# Design review: a nanobody against pyridoxamine 5'-phosphate oxidase

The starting design was a 114-residue nanobody (VHH), numbered sequentially along its chain, that sat across a loop and neighbouring strands of pyridoxamine 5'-phosphate oxidase from Actinomycetes. All structures and binding changes here were computed, and none was confirmed by measurement.

Target sequence: MTIDLGGRGSAFLDFWRERHLCTLSTVRPDGTVHVVPVGVTLEPAAGLARVITRRGSRKVALVAGRGGDSLGEQAVGPHPEPMAVGDESPASSPDLSEMTSRSGMLPAPLGVPVTVCQVDGGRWSTLEGLAVVRDDPAAVAEAVRRYAERYRVPRPNPERVVLEILVTRVLGSV

Starting design: QVQLVESGGGLVQAGGSLRLSCAASGSTSNIKQMGWYRQAPGKQRELVAAILGNGYIKYADSVKGRFTLSRDNAKNTVYLQMNSLKPEDTAVYYCNVYAGSDYWGQGTQVTVSS

Backbone model:
């Protein structure tokens, strides 16, 4: 079931069209929260938000169901990834926590709960949703086109993937 | 609370087919995804196929082209049609529903003999 956000009025729709950096929040396997800045594009009629990022990032590992397990294996420091508007991925801290227990980890669900939020003074808007990682060229190309419309054309990146977020709840002043 | 009723497992020869069914009841209005996972002896539980509320379906690479997930929204039921079964598909298959939290079925055994 999807939420049609196209009818929420111009203040909401304009805020998500204007160029604003957002935060992406995900829950780690140990219950703590991972938060990084991202660019987000919203397709209101589809109730779908998109974040372009790189395959090796911590946010992708958390959404792909590898929660500290696989990312901790080979995670390294910042990559010199082209950054449009601070939006794809600040370098995540290396979390090579092989010390994190991985032997009992359950498989991630198809959609992983995430939250994105943007704030501008007294205006704020939060989208809660279920995220999946897409790496097929068509999904990545669509996300890049939308990103370029809201922010700017990102540099080519063969490691680019997209988090597609099925919006399940909206909070905010707008 | 969501309750899950699974059916359709069993013993089948390689190359055969089975159809699994999982019906959700109870507080079903908040269901955001439904699907199937499996766990073979000595292995971790893995995704087989799942569908999000917007209709997006993901299949494990190992079953793509052989398994088809479908959903009957009126019955809150998902079906997994498993064709061209192989001995490596032998596992306990679990229905999973996400509705604010994860709900799991009791599991149904699928055994594919060579």
């Amino acid at each position: 079931m999807t939420i049609d956000l196209g009818g929420r009025g111009s203040a909401f729709l304009d805020f998500w069209r204007e160029r604003h950096l957002c935060t992406l929040s995900t829950v780690r396997p140990d219950g703590t929260v991972h938060v990084v800045p991202v660019g987000v594009t919203l397709e209101p009629a589809a109730g779908l938000a998109r974040v372009i990022t790189r395959r090796g990032s911590r946010k992708v590992a958390l959404v792909a169901g590898r929660g500290g397990d696989s990312l901790g294996e080979q995670a390294v420091g910042p990559h010199p990834e082209p950054m449009a508007v601070g939006d794809e991925s600040p370098a995540s801290s290396p979390d090579l926590s092989e010390m994190t227990s991985r032997s009992g980890m359950l498989p991630a669900p198809l959609g992983v709960p995430v939250t994105v939020c943007q704030v501008d003074g007294g205006r704020w808007s939060t989208l809660e949703g279920l995220a999946v990682v897409r790496d097929d060229p068509a999904a990545v190309a669509e996300a890049v086109r939308r990103y370029a419309e809201r922010y700017r054309v990102p540099r080519p990146n063969p490691e680019r993937v997209v988090l597609e977020i099925l919006v399940t709840r909206v909070l905010g002043s707008v | 609370q969501v309750q899950l009723v699974e059916s359709g497992g069993g013993l089948v020869q390689a190359g055969g087919s089975l159809r699994l069914s999982c019906a959700a009841s109870g507080s079903t209005s908040n269901i955001k995804q439904m699907g199937w996972y499996r766990q073979a002896p000595g292995k971790q539980r893995e995704l087989v196929a799942a569908i999000l509320g917007n209709g997006y379906i993901k299949y494990a690479d190992s079953v793509k082209g052989r398994f088809t997930l479908s959903r009957d929204n009126a019955k809150n039921t998902v079906y997994l049609q498993m064709n061209s079964l192989k001995p490596e598909d032998t596992a306990v298959y679990y229905c999973n529903v996400y509705a604010g939290s994860d709900y799991w079925g009791q599991g149904t055994q699928v055994t594919v003999s060579s």

Binder Gln33, Ala50, Leu52, Tyr56 and Lys58 gathered around Leu110 in the target loop, while framework Tyr37 and Arg45 lay against target Pro107. On the target's strands, binder Lys32 met Thr168, Asn54 met Leu166, Tyr56 covered Val132 and Arg134, and Tyr98 met Leu130. Each mutant was built on and compared with the reference, the best design up to that point.

## Mutant 1

Asparagine 54 to serine, in CDR2, was a predicted regression from the reference. Asn54 had rested against target Leu166, and the mutant could not be placed reliably on the target. The shorter serine may have given up that contact without compensation. The starting design remained the reference.

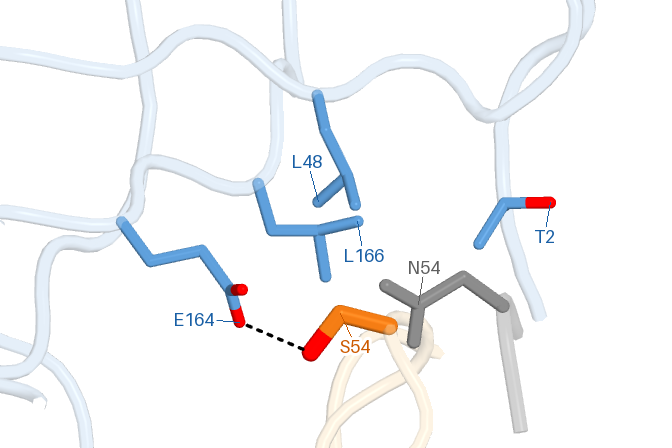
Asparagine 54 to serine near target Leu48 and Leu166, with the old side chain gray, the new one orange and the target's residues blue. The close-ups each come from a single predicted structure, whose polar contacts are dashed; some don't hold up in repeat predictions, and the text doesn't count them.

## Mutant 2

In the model, glutamine 33 to arginine (CDR1) with lysine 58 to arginine (CDR2) left the binder worse at binding. Both original residues had touched target Leu110, and Gln33 had hydrogen-bonded to the target's Gly111 backbone. No dependable pose emerged to explain the loss, and the pair was dropped.

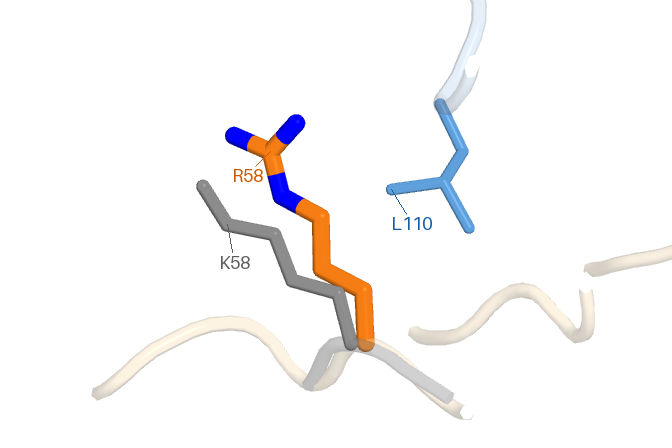
Lysine 58 to arginine beside target Leu110.

## Mutant 3

With isoleucine 51 to leucine and tyrosine 56 to glutamate, both in CDR2, predicted affinity fell. Ile51 had only grazed target Leu110, whereas Tyr56 had spanned target Leu110, Val132 and Arg134. The mutant's placement was uncertain. Glutamate probably could not cover that partly nonpolar surface as a ring did, though the replacements were not separated. Neither was kept.

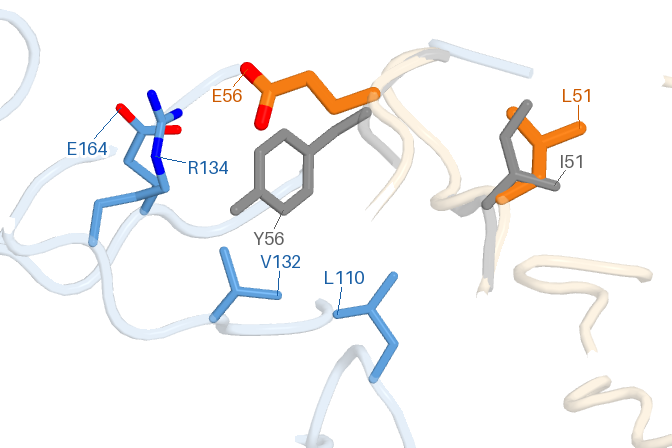
Tyrosine 56 to glutamate and isoleucine 51 to leucine, with target Leu110, Val132 and Arg134.

## Mutant 4

Lysine 32 to tyrosine (CDR1) with asparagine 54 to serine produced tighter predicted binding. Lys32 had touched only target Thr168; Tyr32 lay against both Leu166 and Thr168 and hydrogen-bonded to the latter's backbone. The pose shifted, Ser54 met target Leu48, and binder Leu52 gained target Val132.

Since Ser54 alone had been unfavorable, the gain pointed to the tyrosine, whose ring could cover the strand while its hydroxyl offered a polar anchor. Both replacements entered the reference.

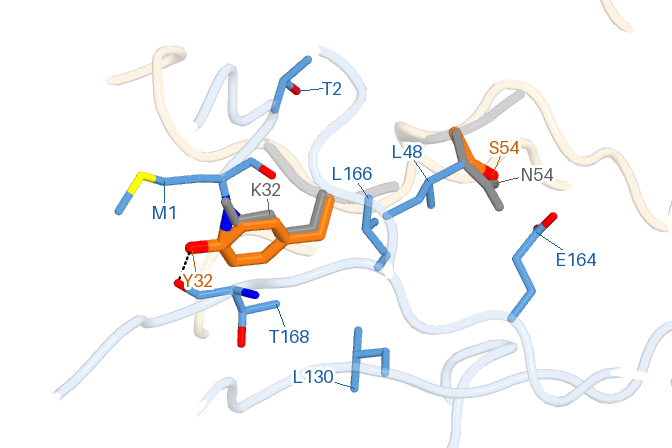
Lysine 32 to tyrosine and asparagine 54 to serine, with target Leu48, Leu166 and Thr168.

## Mutant 5

For lysine 58 to arginine with aspartate 102 to asparagine (CDR3), the binding outlook was likely positive. Arg58 kept the lysine's contact with target Leu110. Asp102 had had no stable partner, but Asn102 hydrogen-bonded to the target's Pro107 backbone, plausibly because an amide can donate a bond where a carboxylate cannot. The binder moved, and its Leu52 left target Val132. Both replacements were carried forward, their separate shares unknown.

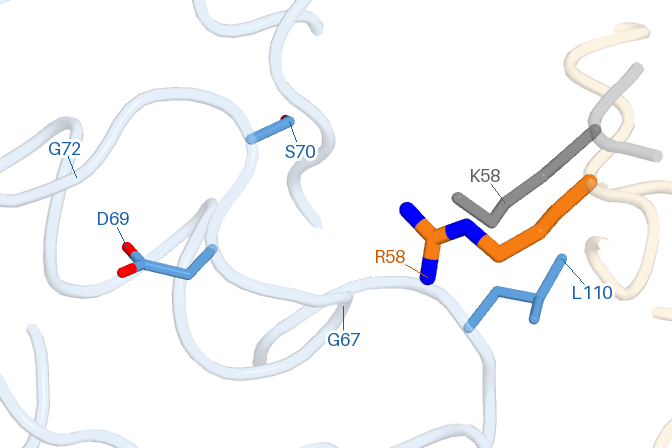
Lysine 58 to arginine, with target Gly67, Asp69 and Leu110.

## Mutant 6

Bearing glutamine 33 to arginine and glycine 53 to valine (CDR2), the binder was predicted to bind more strongly. Arg33 kept the glutamine's packing and backbone hydrogen bond at target Leu110, though not its contact with Pro109. Gly53 had hardly reached target Met1 and Leu166, while Val53 settled against both, suggesting that it filled a nonpolar gap.

The pose shifted, costing binder Tyr98 its contact with target Pro109 and Asn102 its hydrogen bond. The pair joined the reference, which now held both arginines of mutant 2; their effect evidently depended on the surrounding sequence.

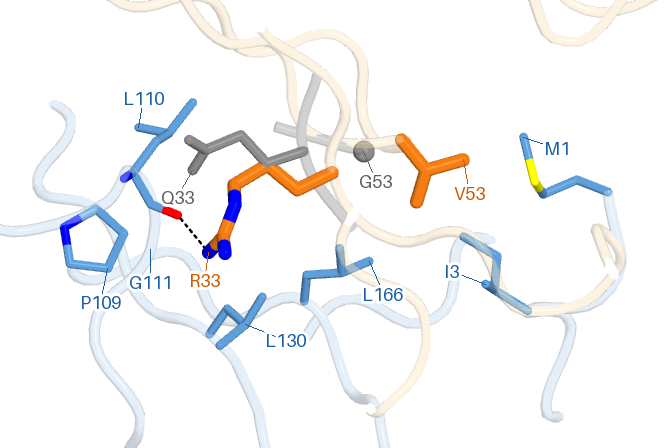
Glutamine 33 to arginine and glycine 53 to valine, with target Met1, Leu110 and Leu166.

## Mutant 7

Serine 29 to glycine (CDR1) with arginine 58 to valine was a large predicted regression. Ser29 had brushed target Thr2, and Arg58 had leaned on target Leu110. The mutant found no convincing pose. Valine may have been too short to reach the target loop, or glycine may have loosened CDR1. The reference stood.

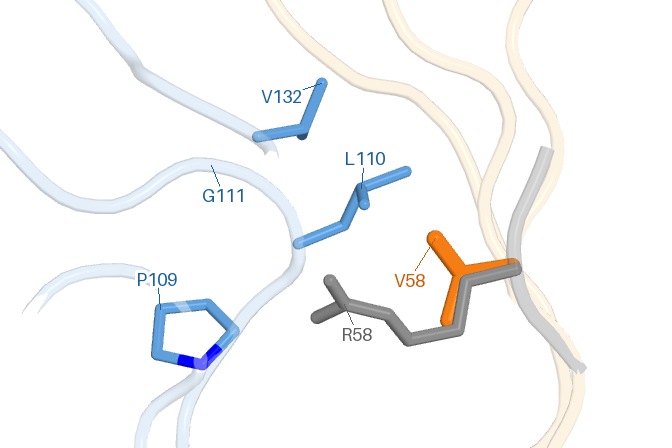
Arginine 58 to valine, with target Pro109, Leu110 and Val132.

## Mutant 8

In the model, isoleucine 31 to leucine, in CDR1, left the binder better at binding. Ile31 had made no lasting contact, and Leu31 merely grazed target Met1, but binder Leu52 gained target Leu166. The benefit was perhaps indirect, with the different branching letting neighbouring residues seat more closely. This mutant became the reference.

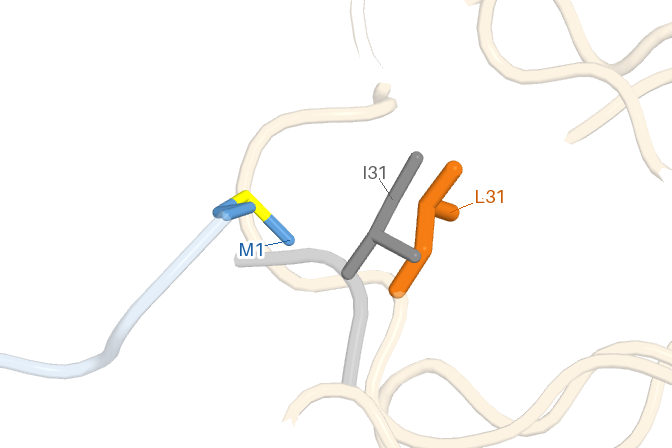
Isoleucine 31 to leucine beside target Met1.

## Mutant 9

With serine 29 to valine, predicted affinity fell sharply. Ser29 had made only glancing contact with target Met1, and the mutant could not be positioned reliably. Contacts did not explain so large a loss; serine may have mattered to the shape of CDR1. It was retained.

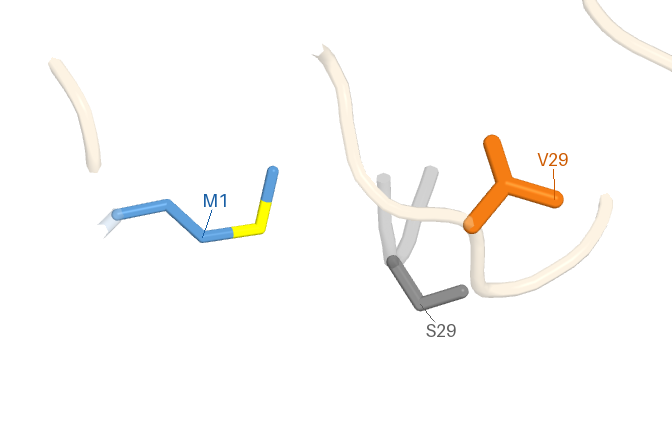
Serine 29 to valine beside target Met1.

## Mutant 10

Asparagine 30 to serine (CDR1) with arginine 33 to lysine produced much weaker predicted binding. Position 30 skimmed target Met1 either way. Arg33 had packed against target Leu110 and bonded to its backbone, whereas Lys33 scarcely reached it. As the pose shifted, binder Tyr37 lost target Leu106 and Pro107, and framework Trp104 lost Leu106. Positive charge alone seemed insufficient at position 33, although that replacement was not isolated. Both were discarded.

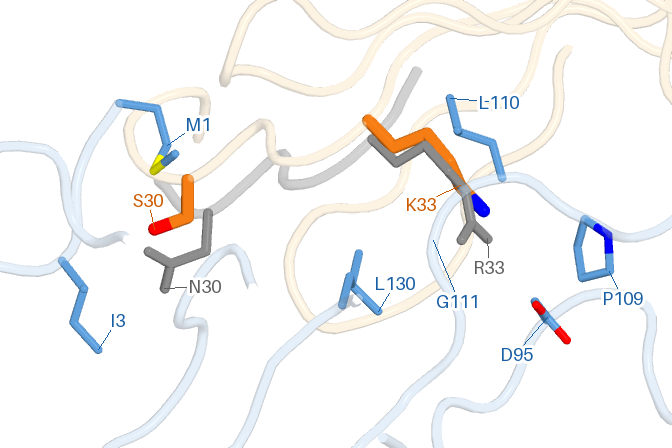
Arginine 33 to lysine and asparagine 30 to serine, with target Met1, Pro109 and Leu110.

## Mutant 11

For tyrosine 32 to leucine with serine 54 to tyrosine, the binding outlook was likely very negative. Tyr32 had been covering target Ile3, Leu166 and Thr168 and bonding to the Thr168 backbone, while Ser54 lay just within reach of target Leu48. No reliable pose resulted. Leucine lacked the ring and hydroxyl, and a tyrosine at 54 may have crowded the interface. Neither was kept.

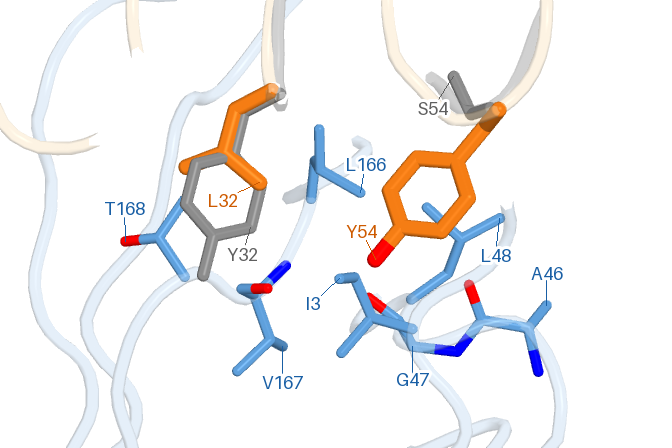
Tyrosine 32 to leucine and serine 54 to tyrosine, with target Ile3, Leu48, Leu166 and Thr168.

## Mutant 12

Bearing tyrosine 32 to glutamine and leucine 52 to threonine (CDR2), the binder was predicted to bind far less strongly. Leu52 had bridged target Leu110 and Leu166, and Tyr32 had shared Leu166. The mutant's placement was unresolved, but two smaller, polar side chains probably left this hydrophobic patch poorly covered. The reference was unchanged.

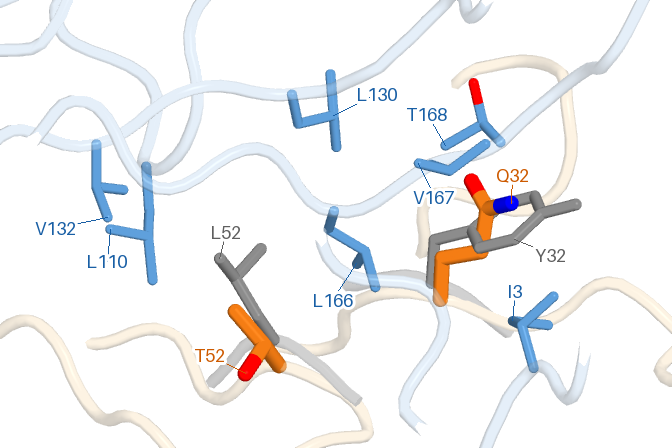
Tyrosine 32 to glutamine and leucine 52 to threonine, with target Leu110, Leu166 and Thr168.

## Mutant 13

Tyrosine 32 to asparagine with asparagine 96 to threonine (CDR3) was a steep predicted regression. Asn96 had only brushed target Leu106, so losing the tyrosine's broad contact with target Ile3, Leu166 and Thr168 was the likelier cause. There was no trustworthy pose to check this against, and the pair was dropped.

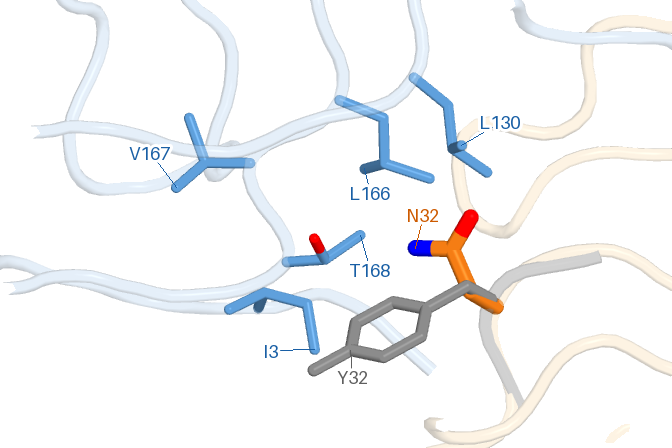
Tyrosine 32 to asparagine, with target Ile3, Leu166 and Thr168.

## Mutant 14

In the model, serine 29 to glycine with leucine 31 to isoleucine left the binder worse at binding. Gly29 lost the serine's faint contact with target Met1, while position 31 still grazed it. The binder shifted, pulling Tyr37 off target Leu106 and Pro107 and Trp104 off Leu106. The decline was consistent with undoing mutant 8, though glycine may have contributed. Ser29 and Leu31 stayed.

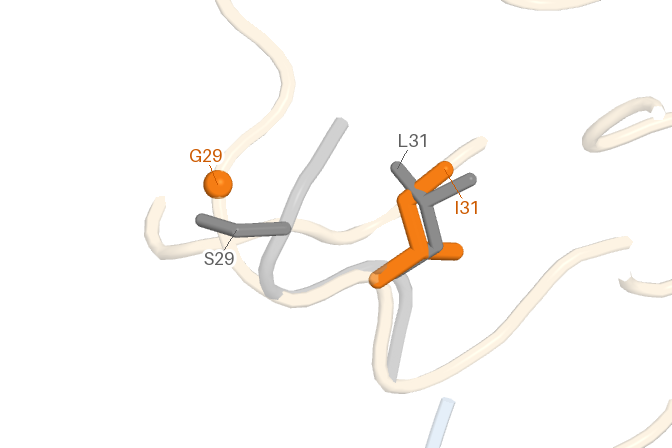
Leucine 31 to isoleucine and serine 29 to glycine, with no target residue near enough to be drawn.

## Mutant 15

With leucine 52 to tyrosine and asparagine 102 to methionine, predicted affinity fell steeply. Leu52 had fitted between target Leu110 and Leu166, and Asn102 by then only skirted target Leu106. The mutant had no dependable placement. Tyrosine may have been too bulky for the leucine's space, but methionine could also have been responsible. Neither was adopted.

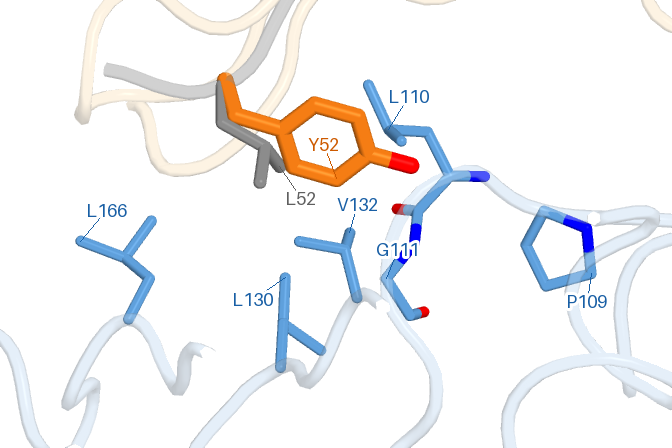
Leucine 52 to tyrosine, with target Leu110, Val132 and Leu166.

## Mutant 16

Tyrosine 32 to valine with arginine 58 to glycine produced far weaker predicted binding. In the reference, Arg58 packed against target Leu110, formed a salt bridge with Asp69 and hydrogen-bonded to the backbones of Gly67 and Pro109. Glycine could supply none of this, and valine was unlikely to match the tyrosine's reach to target Thr168. No credible pose was found, and both were rejected.

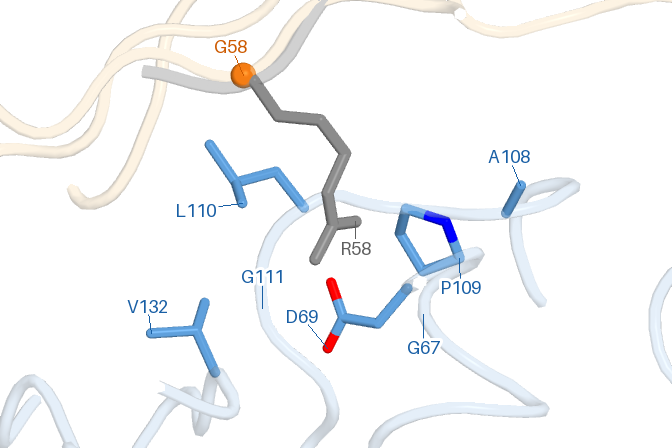
Arginine 58 to glycine, with target Gly67, Asp69, Pro109 and Leu110.

## Mutant 17

For serine 29 to glutamate with tyrosine 32 to histidine, the binding outlook was likely strongly negative. Glu29 grazed target Met1 as serine had. His32 kept contact with target Thr168 but lost Ile3, Leu166 and the backbone hydrogen bond, suggesting that a smaller, more polar ring was inadequate. In the shifted pose, binder Arg33 gained target Pro109 and Tyr37 lost target Leu106. The reference held.

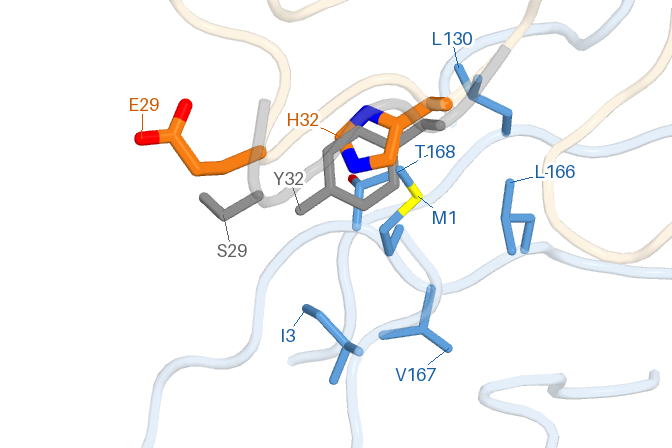
Tyrosine 32 to histidine and serine 29 to glutamate, with target Met1, Ile3, Leu166 and Thr168.

## Mutant 18

Bearing asparagine 102 to tyrosine, the binder was predicted to bind much less strongly. Asn102 had lain at the edge of target Leu106; Tyr102 made a backbone hydrogen bond to target Thr100, but the pose moved and binder Tyr37 lost target Leu106 and Pro107. The new bond apparently did not repay the lost framework packing, and asparagine was retained.

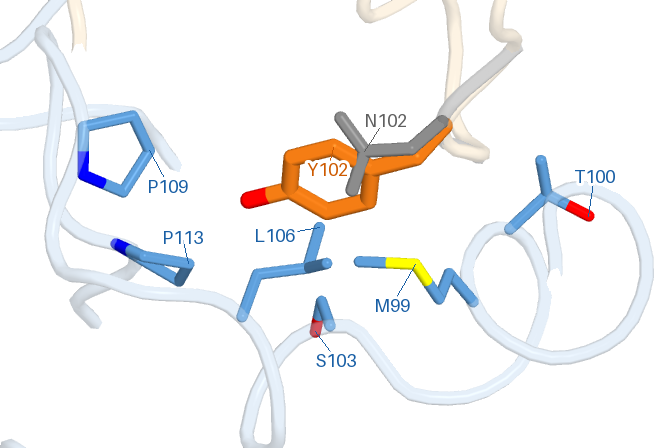
Asparagine 102 to tyrosine, with target Thr100, Leu106 and Pro109.

## The final design and what the target favored

The best design was mutant 8, with a confidently modelled interface and far better predicted binding than the start. It carried the replacements Leu31, Tyr32, Arg33, Val53, Ser54, Arg58 and Asn102.

Final design: QVQLVESGGGLVQAGGSLRLSCAASGSTSNLYRMGWYRQAPGKQRELVAAILVSGYIRYADSVKGRFTLSRDNAKNTVYLQMNSLKPEDTAVYYCNVYAGSNYWGQGTQVTVSS

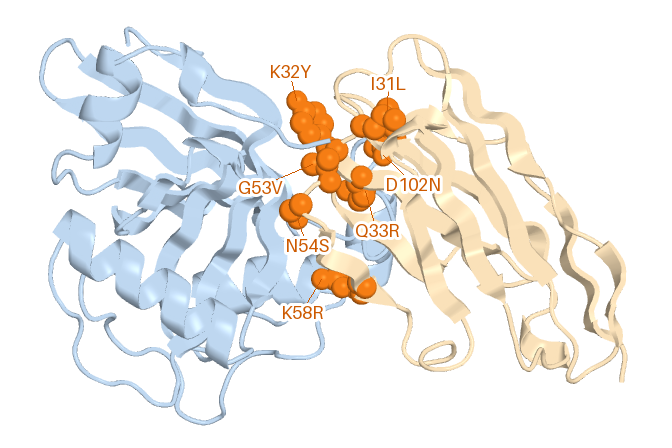
The whole final complex, with the target pale blue, the binder pale orange and the side chains that differ from the start as orange spheres.

The predictions favored nonpolar cover over target Leu110 and Leu166, supplied by binder Ala50, a medium-sized Leu52 and a compact Val53. They favored tyrosines on the strands: binder Tyr32 at target Leu166 and Thr168, Tyr56 at Val132 and Arg134, and Tyr98 at Leu130. Binder Arg33 and Arg58 offered long side chains that could both pack on Leu110 and bond to the target's loop backbone, with Arg58 also pairing with target Asp69. Framework Tyr37 and Trp104 held the stretch at target Leu106 and Pro107.

The predictions disfavored smaller side chains at binder positions 32 and 58, lysine at 33, glutamate at 56, and threonine or tyrosine at 52, although all of these were tested only in pairs. Single replacements argued against valine at 29 and tyrosine at 102, and for leucine over isoleucine at 31. Even at such peripheral positions, the predictions favored leaving the framework's packing against the target loop undisturbed.